# Side-chain substitutions in a minibinder against a cyanobacterial GCN5-related N-acetyltransferase

The binder covered a largely hydrophobic surface of its target, a GCN5-related N-acetyltransferase from Cyanophyceae, made up of β-strands and the helices and loops beside them. In the starting model, this 65-residue minibinder paired each of two strands with a target strand, while its first helix and several loops lay against the surrounding side chains. All structures were modelled, and the effect of each substitution on binding was computed rather than measured.

Target sequence: MHIQQDQDSIIIRCENSLDYLDISEINTLAFSSPNEAKLVELIRKSDRYLSELSLVAERDGKVVGHILYSYIDLVGQETFTVLGLAPLAVHPQFQRQGIGTALVKSSLEIANDQQEALVIVLGDPQFYNPPSAP

Starting binder sequence: MKNKEQIIKFMKDNPDKIQAFTPDGISSESKDIFIFPLSKELYEELKKIAKEQYPDKKIEFFLKN

In silico complex, binder last:
Amino acid sequence: MHIQQDQDSIIIRCENSLDYLDISEINTLAFSSPNEAKLVELIRKSDRYLSELSLVAERDGKVVGHILYSYIDLVGQETFTVLGLAPLAVHPQFQRQGIGTALVKSSLEIANDQQEALVIVLGDPQFYNPPSAP
Amino acid sequence: MKNKEQIIKFMKDNPDKIQAFTPDGISSESKDIFIFPLSKELYEELKKIAKEQYPDKKIEFFLKN
């Protein structure tokens, strides 16, 4: 399935099982760690997975980026379920070409269409600068 | 997922600490929580609440452009 976006030959679409190895590699390379790729696999097997909010970016037929949302719990005196974003990864050789921005923009449009009110990101020093400016 | 009024009520009802749990069960206890409200109205309301209730900056709010 394609969500057609033709500006820079970037296509944003839902993942499928043929993407799994590429998604694992991209997350491992982008974070210099296997942990985010493992998180993606755990989420897919959980009741927190949202197939419509696991998106890949393609450029010239190659998967070069991935973004994943899942349901997470905010816990205080009671529990409130919200969307969490993790991970967001772009292959190091394709960074600074607008791919991460396209992934975020397309995924937030889907989240808005589903009437989600907010998205949460849990901090990491390397992930501390969220997209907040053009 | 809940609408704006329910989220505002949740935040007001929990004036102390809130934790987030990842799908693999890891809590946010040692991590900052970044919250991106998807509307300006919710952003402004949550920012007021957070300033009063979470002054240590472990919860930060950003407006989606």

Each variant was built on and compared with the template, the best design at that point. Substitutions always refer to the binder.

## F21R

F21R, in the binder's first strand, was predicted to be neutral. The phenylalanine had formed a backbone hydrogen bond with target D73 and rested against target V75. Arginine kept the bond but lost the side-chain contact, suggesting that strand pairing mattered more here than the aromatic ring. The template was unchanged.

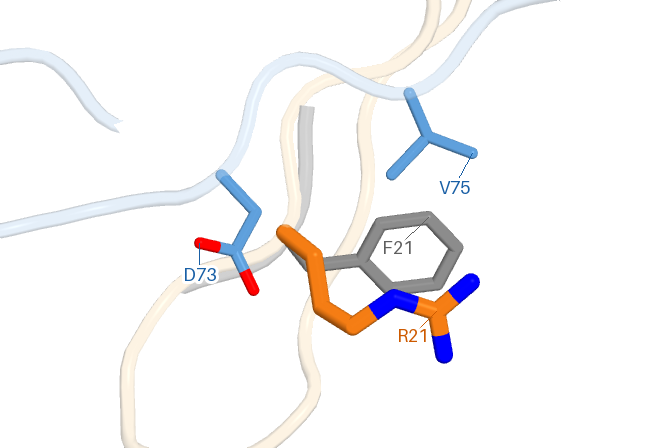
F21R beside target D73 and V75, with the old side chain in gray, the new one in orange and target residues in blue. These views use one predicted model apiece and draw its polar contacts as dashes; the text goes by what most predictions agree on, which may be fewer bonds.

## P23I

The loop substitution P23I was expected to reduce affinity and was not retained. Proline had nestled against target I43, R48 and I72, whereas the variant could not be placed on the target with confidence. Since isoleucine is also hydrophobic, the loss may reflect proline's compact shape or its restraint of the backbone just after the strand.

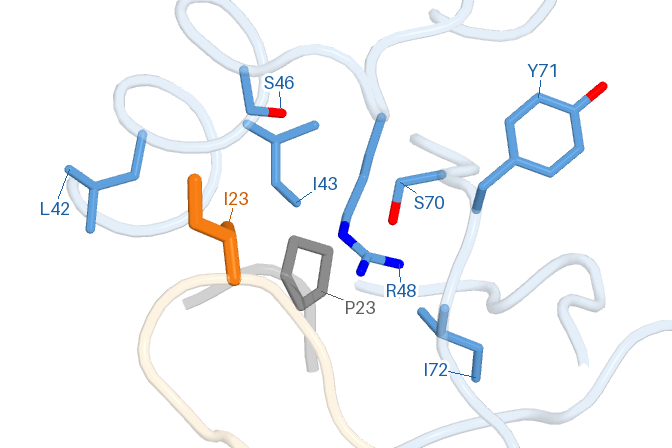
P23I with target residues including L42, I43, R48 and I72.

## L38A

L38A was predicted to be strongly deleterious and was discarded. Located in the loop after the binder's second strand, the leucine had contacted target A111, N112, E116 and A117, with a backbone hydrogen bond to A117. No reliable binding arrangement emerged with alanine, whose methyl group was probably too small to fill this site.

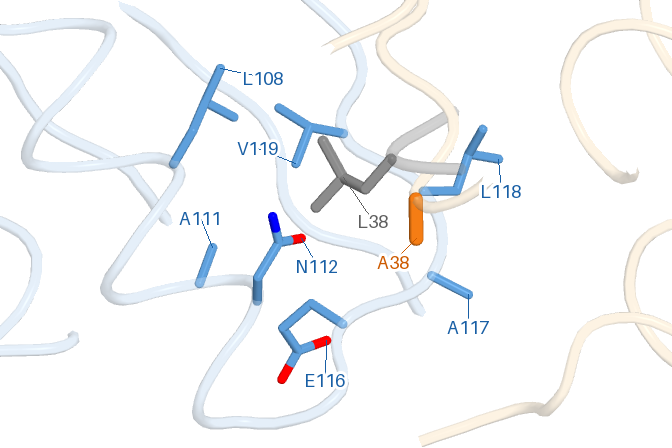
L38A with target residues including A111, N112, E116 and A117.

## Q19E

Q19E, in the first strand, was predicted to be neutral, so the template stayed as it was. Glutamine and glutamate made the same backbone hydrogen bond with target V75. Neither side chain engaged the target appreciably, which may explain why the added negative charge was tolerated.

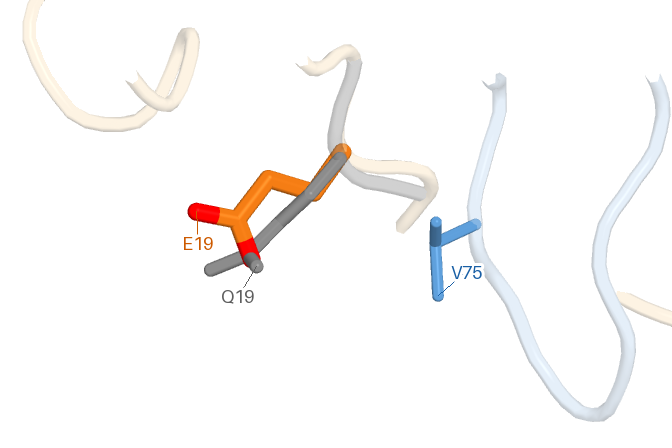
Q19E beside target V75.

## F62V

Affinity was expected to be essentially unchanged by F62V, in a loop near the binder's C-terminus. Phenylalanine had no consistent contact with the target, and valine only grazed target P134, as befits a position at the margin of the interface. The substitution was not adopted.

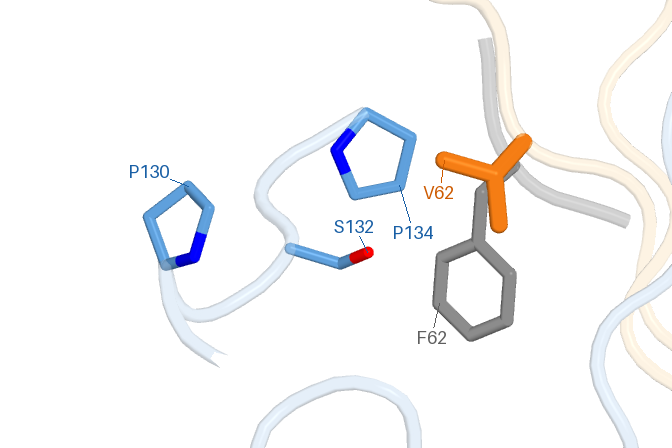
F62V with target P130, S132 and P134.

## K64F

K64F was predicted to be beneficial. The lysine, in the C-terminal loop, had lain against target L108, and phenylalanine reached both L108 and V104 on the same target helix. An aromatic ring probably covered these aliphatic side chains better than a flexible chain ending in a charge. At the other end of the binder, M1 and K2 lost contacts with target E116 and F80, respectively. This variant became the template.

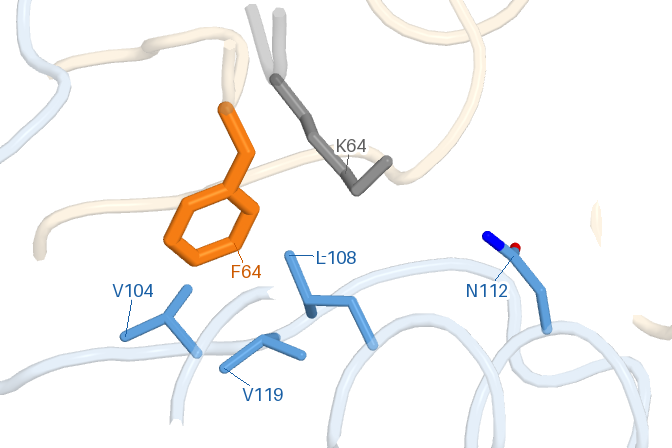
K64F with target V104, L108, N112 and V119.

## I7V

Shortening a side chain in the first helix with I7V was predicted to be neutral. Valine preserved isoleucine's contacts with target F80 and L118, so the missing methylene group appeared dispensable. Small contact gains and losses elsewhere had no evident net effect, and the template kept isoleucine.

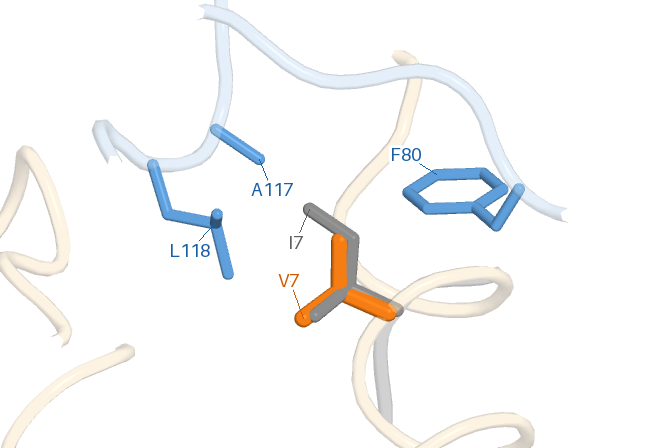
I7V with target F80, A117 and L118.

## F10P

F10P, in the same helix, was expected to reduce affinity sharply. Phenylalanine had lain against target L74, E78 and F80, but the proline variant gave no dependable model of the complex. Proline removes the aromatic ring and lacks the amide hydrogen needed for helical hydrogen bonding, so lost packing and a distorted helix could both have contributed. It was not carried forward.

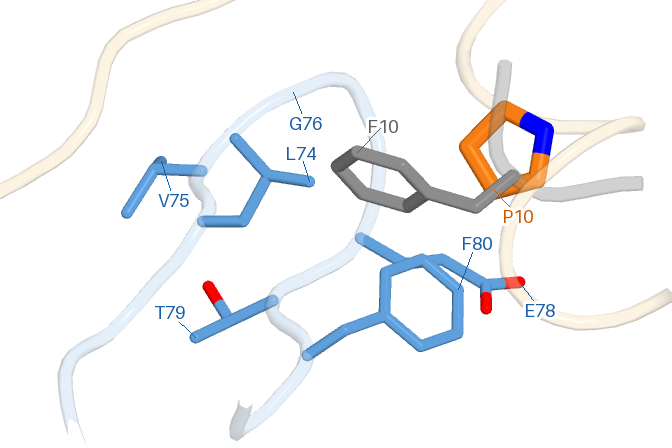
F10P with target residues including L74, E78 and F80.

## K2E

The charge reversal K2E, in the N-terminal loop, was predicted to be neutral. Lysine had touched target Q115, while glutamate made no persistent contact. That interaction therefore seemed to contribute little in this template, which was left unchanged.

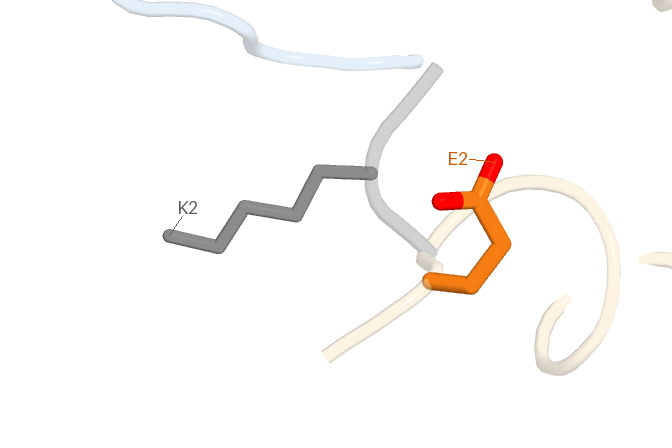
K2E with the old binder laid onto the new pose, where no target residue is close enough to be drawn.

## D13E

D13E, in the first helix, was predicted to be beneficial. Aspartate had sat close to the like charge of target E78. Glutamate no longer did so and only brushed target Q77, suggesting that the longer side chain eased repulsion by moving its carboxylate away.

The change also extended beyond this position. Binder K2 gained a hydrogen bond to the backbone of target Q114 and a contact with E116, and binder N3 bonded to the backbone of target T81. Binder F10 and N14 lost some interactions with the target's G76–E78 loop. The predicted gain may thus have had several sources. The variant became the new template.

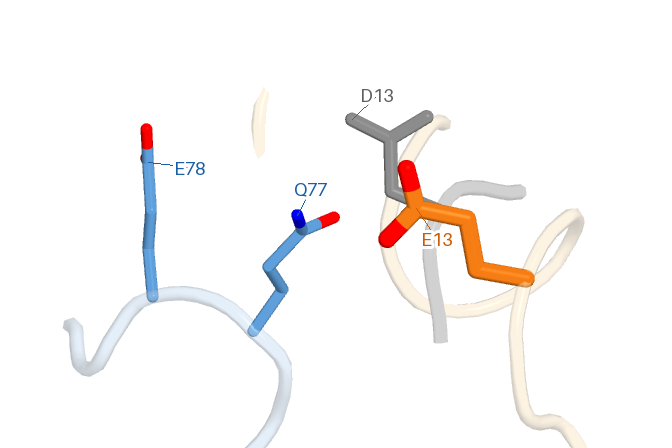
D13E beside target Q77 and E78.

## F10Y

F10Y was expected to enhance affinity. Tyrosine preserved the phenylalanine's contacts with target L74, G76 and F80, and added both a contact with V75 and a hydrogen bond to its backbone. The likely advantage was a hydroxyl group able to reach a polar backbone partner while the ring stayed on the hydrophobic surface. Although binder F34 lost its side-chain contact with target V121, tyrosine was carried forward.

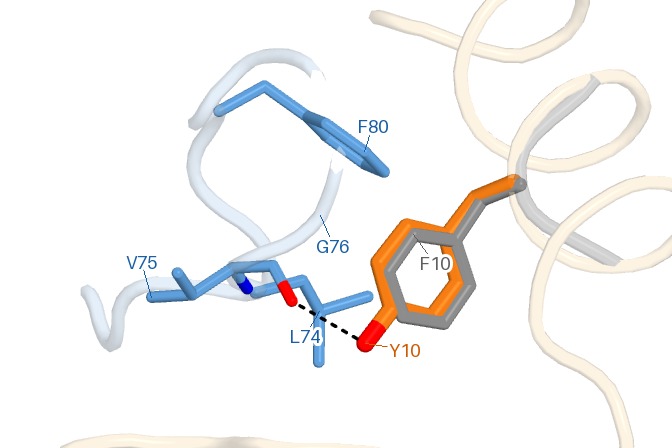
F10Y with target L74, V75, G76 and F80.

## Q19I+F21K

Together, the first-strand substitutions Q19I+F21K were predicted to be beneficial. Both positions kept their backbone hydrogen bonds, binder residue 19 with target V75 and residue 21 with target D73. Isoleucine added a side-chain contact with V75, and lysine maintained the one phenylalanine had made, presumably through its aliphatic stem. Nearby, binder A20 and T22 gained contacts with target I120 and I72, respectively.

Isoleucine favors β-strands and suits a valine neighbor, but neither substitution was tested alone, so the gain could not be assigned to either. Both entered the template.

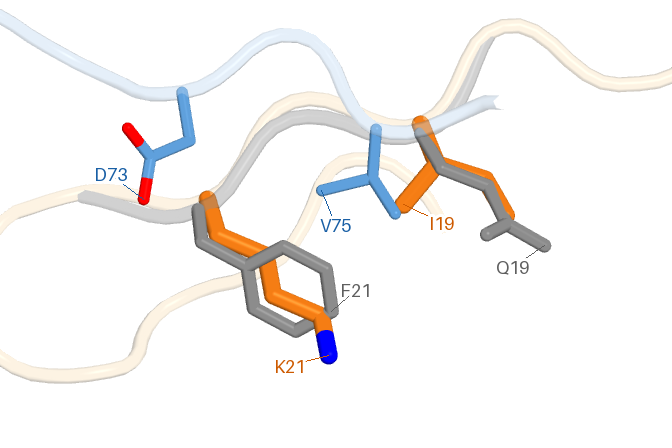
Q19I+F21K beside target D73 and V75.

## L38F

L38F was predicted to be deleterious and was not retained. In this template, leucine contacted target E116, A117, L118 and V119. Phenylalanine kept these partners and the backbone bond to A117, and also reached L108, A111 and N112. However, binder N3 and I7 lost contact with target F80, and binder Y10 with target G76. The larger ring may have shifted the binder enough to loosen its first helix from the target. Together with L38A, this suggested a site suited to a side chain of intermediate size.

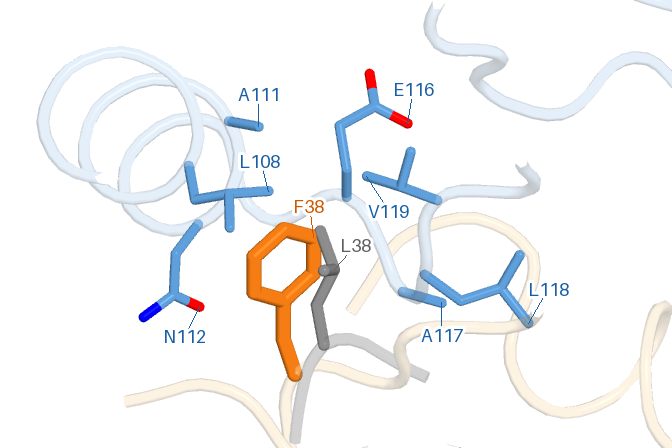
L38F with target L108, A111, N112 and E116–V119.

## I33K

A large reduction in affinity was expected from I33K, in the second strand. Isoleucine had rested on target I120 and L122, whereas the lysine variant had no trustworthy bound arrangement. Burying a charge against these aliphatic residues would be costly, and losing a β-branched residue may also have weakened the strand. The template kept isoleucine.

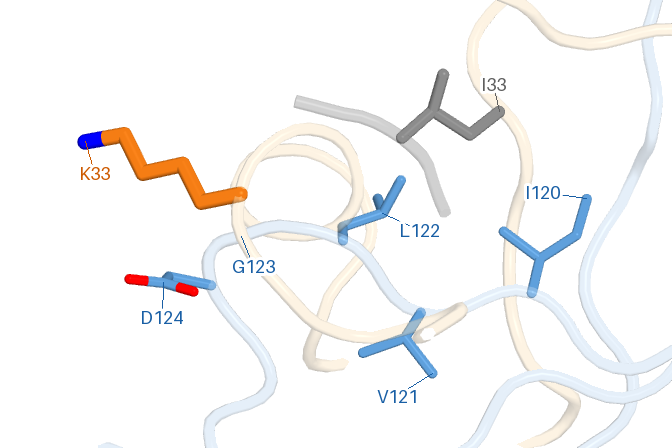
I33K laid onto the earlier design's pose, with target I120–D124.

## D32Y+L38F

D32Y+L38F, in the loops on either side of the second strand, was predicted to be strongly deleterious. Tyrosine kept the aspartate's backbone hydrogen bond with target G123 and added a contact with P125, while phenylalanine again extended the leucine's contacts to target L108, A111 and N112. Despite further gains elsewhere, binder K2 lost its interactions with target Q114 and E116, and binder A20 its contact with target I120.

The predicted penalty exceeded that of L38F alone, suggesting that D32Y added to it in this combination, although its effect by itself remained unknown. Neither substitution was kept.

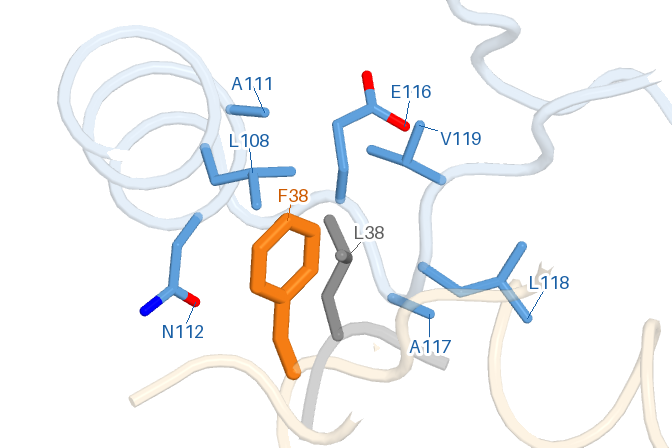
The L38F substitution of this variant, with target L108, A111, N112 and E116–V119.

## F62I

F62I was expected to reduce affinity, and the template was again retained. Phenylalanine had by now made a faint contact with target Y128, and isoleucine made no lasting one. Elsewhere, binder A20, K31 and L38 lost contacts with target I120, L122 and L118, respectively, though L38 gained one with A111. The local contacts did not explain the result well, particularly as valine had been tolerated here in an earlier template.

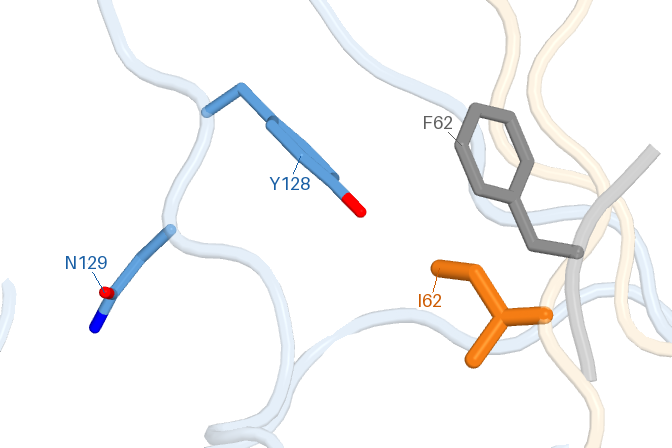
F62I with target Y128 and N129.

## The final design

The best design combined F10Y+D13E+Q19I+F21K+K64F. It was predicted to bind far better than the starting design, and its interface was modelled with confidence.

Final binder sequence: MKNKEQIIKYMKENPDKIIAKTPDGISSESKDIFIFPLSKELYEELKKIAKEQYPDKKIEFFLFN

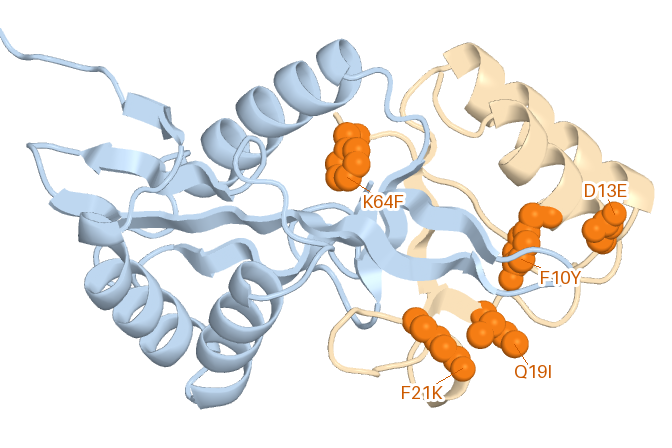
The final complex, with the target in pale blue, the binder in pale orange and the side chains that differ from the start as orange spheres.

## What the predictions favored at this surface

The modelled interface rested on backbone pairing, with binder residues 19 and 21 bonded to target V75 and D73, and binder residues 32, 34, 36 and 38 to target G123, V121, V119 and A117. Around this framework, the predictions favored hydrophobic side chains of suitable shape: isoleucine at binder position 33 over target I120 and L122, leucine at 38 beside target E116–V119, proline at 23 against target I43 and R48, and phenylalanine at 64 over target V104 and L108.

In the first helix, they favored tyrosine at position 10, which combined ring packing with a hydrogen bond to the target backbone, and glutamate over aspartate at 13, near target E78. Isoleucine at 19 and lysine at 21 were favored as a pair beside target V75. Position 7 accepted isoleucine or valine, and positions 2, 19 and 21 each tolerated a change in charge.

The predictions argued against proline at helical position 10, isoleucine at 23 or 62, lysine at 33, and either alanine or phenylalanine at 38, the latter especially with tyrosine at 32. Additional contacts at one position were not enough to improve predicted binding when others were lost across the interface.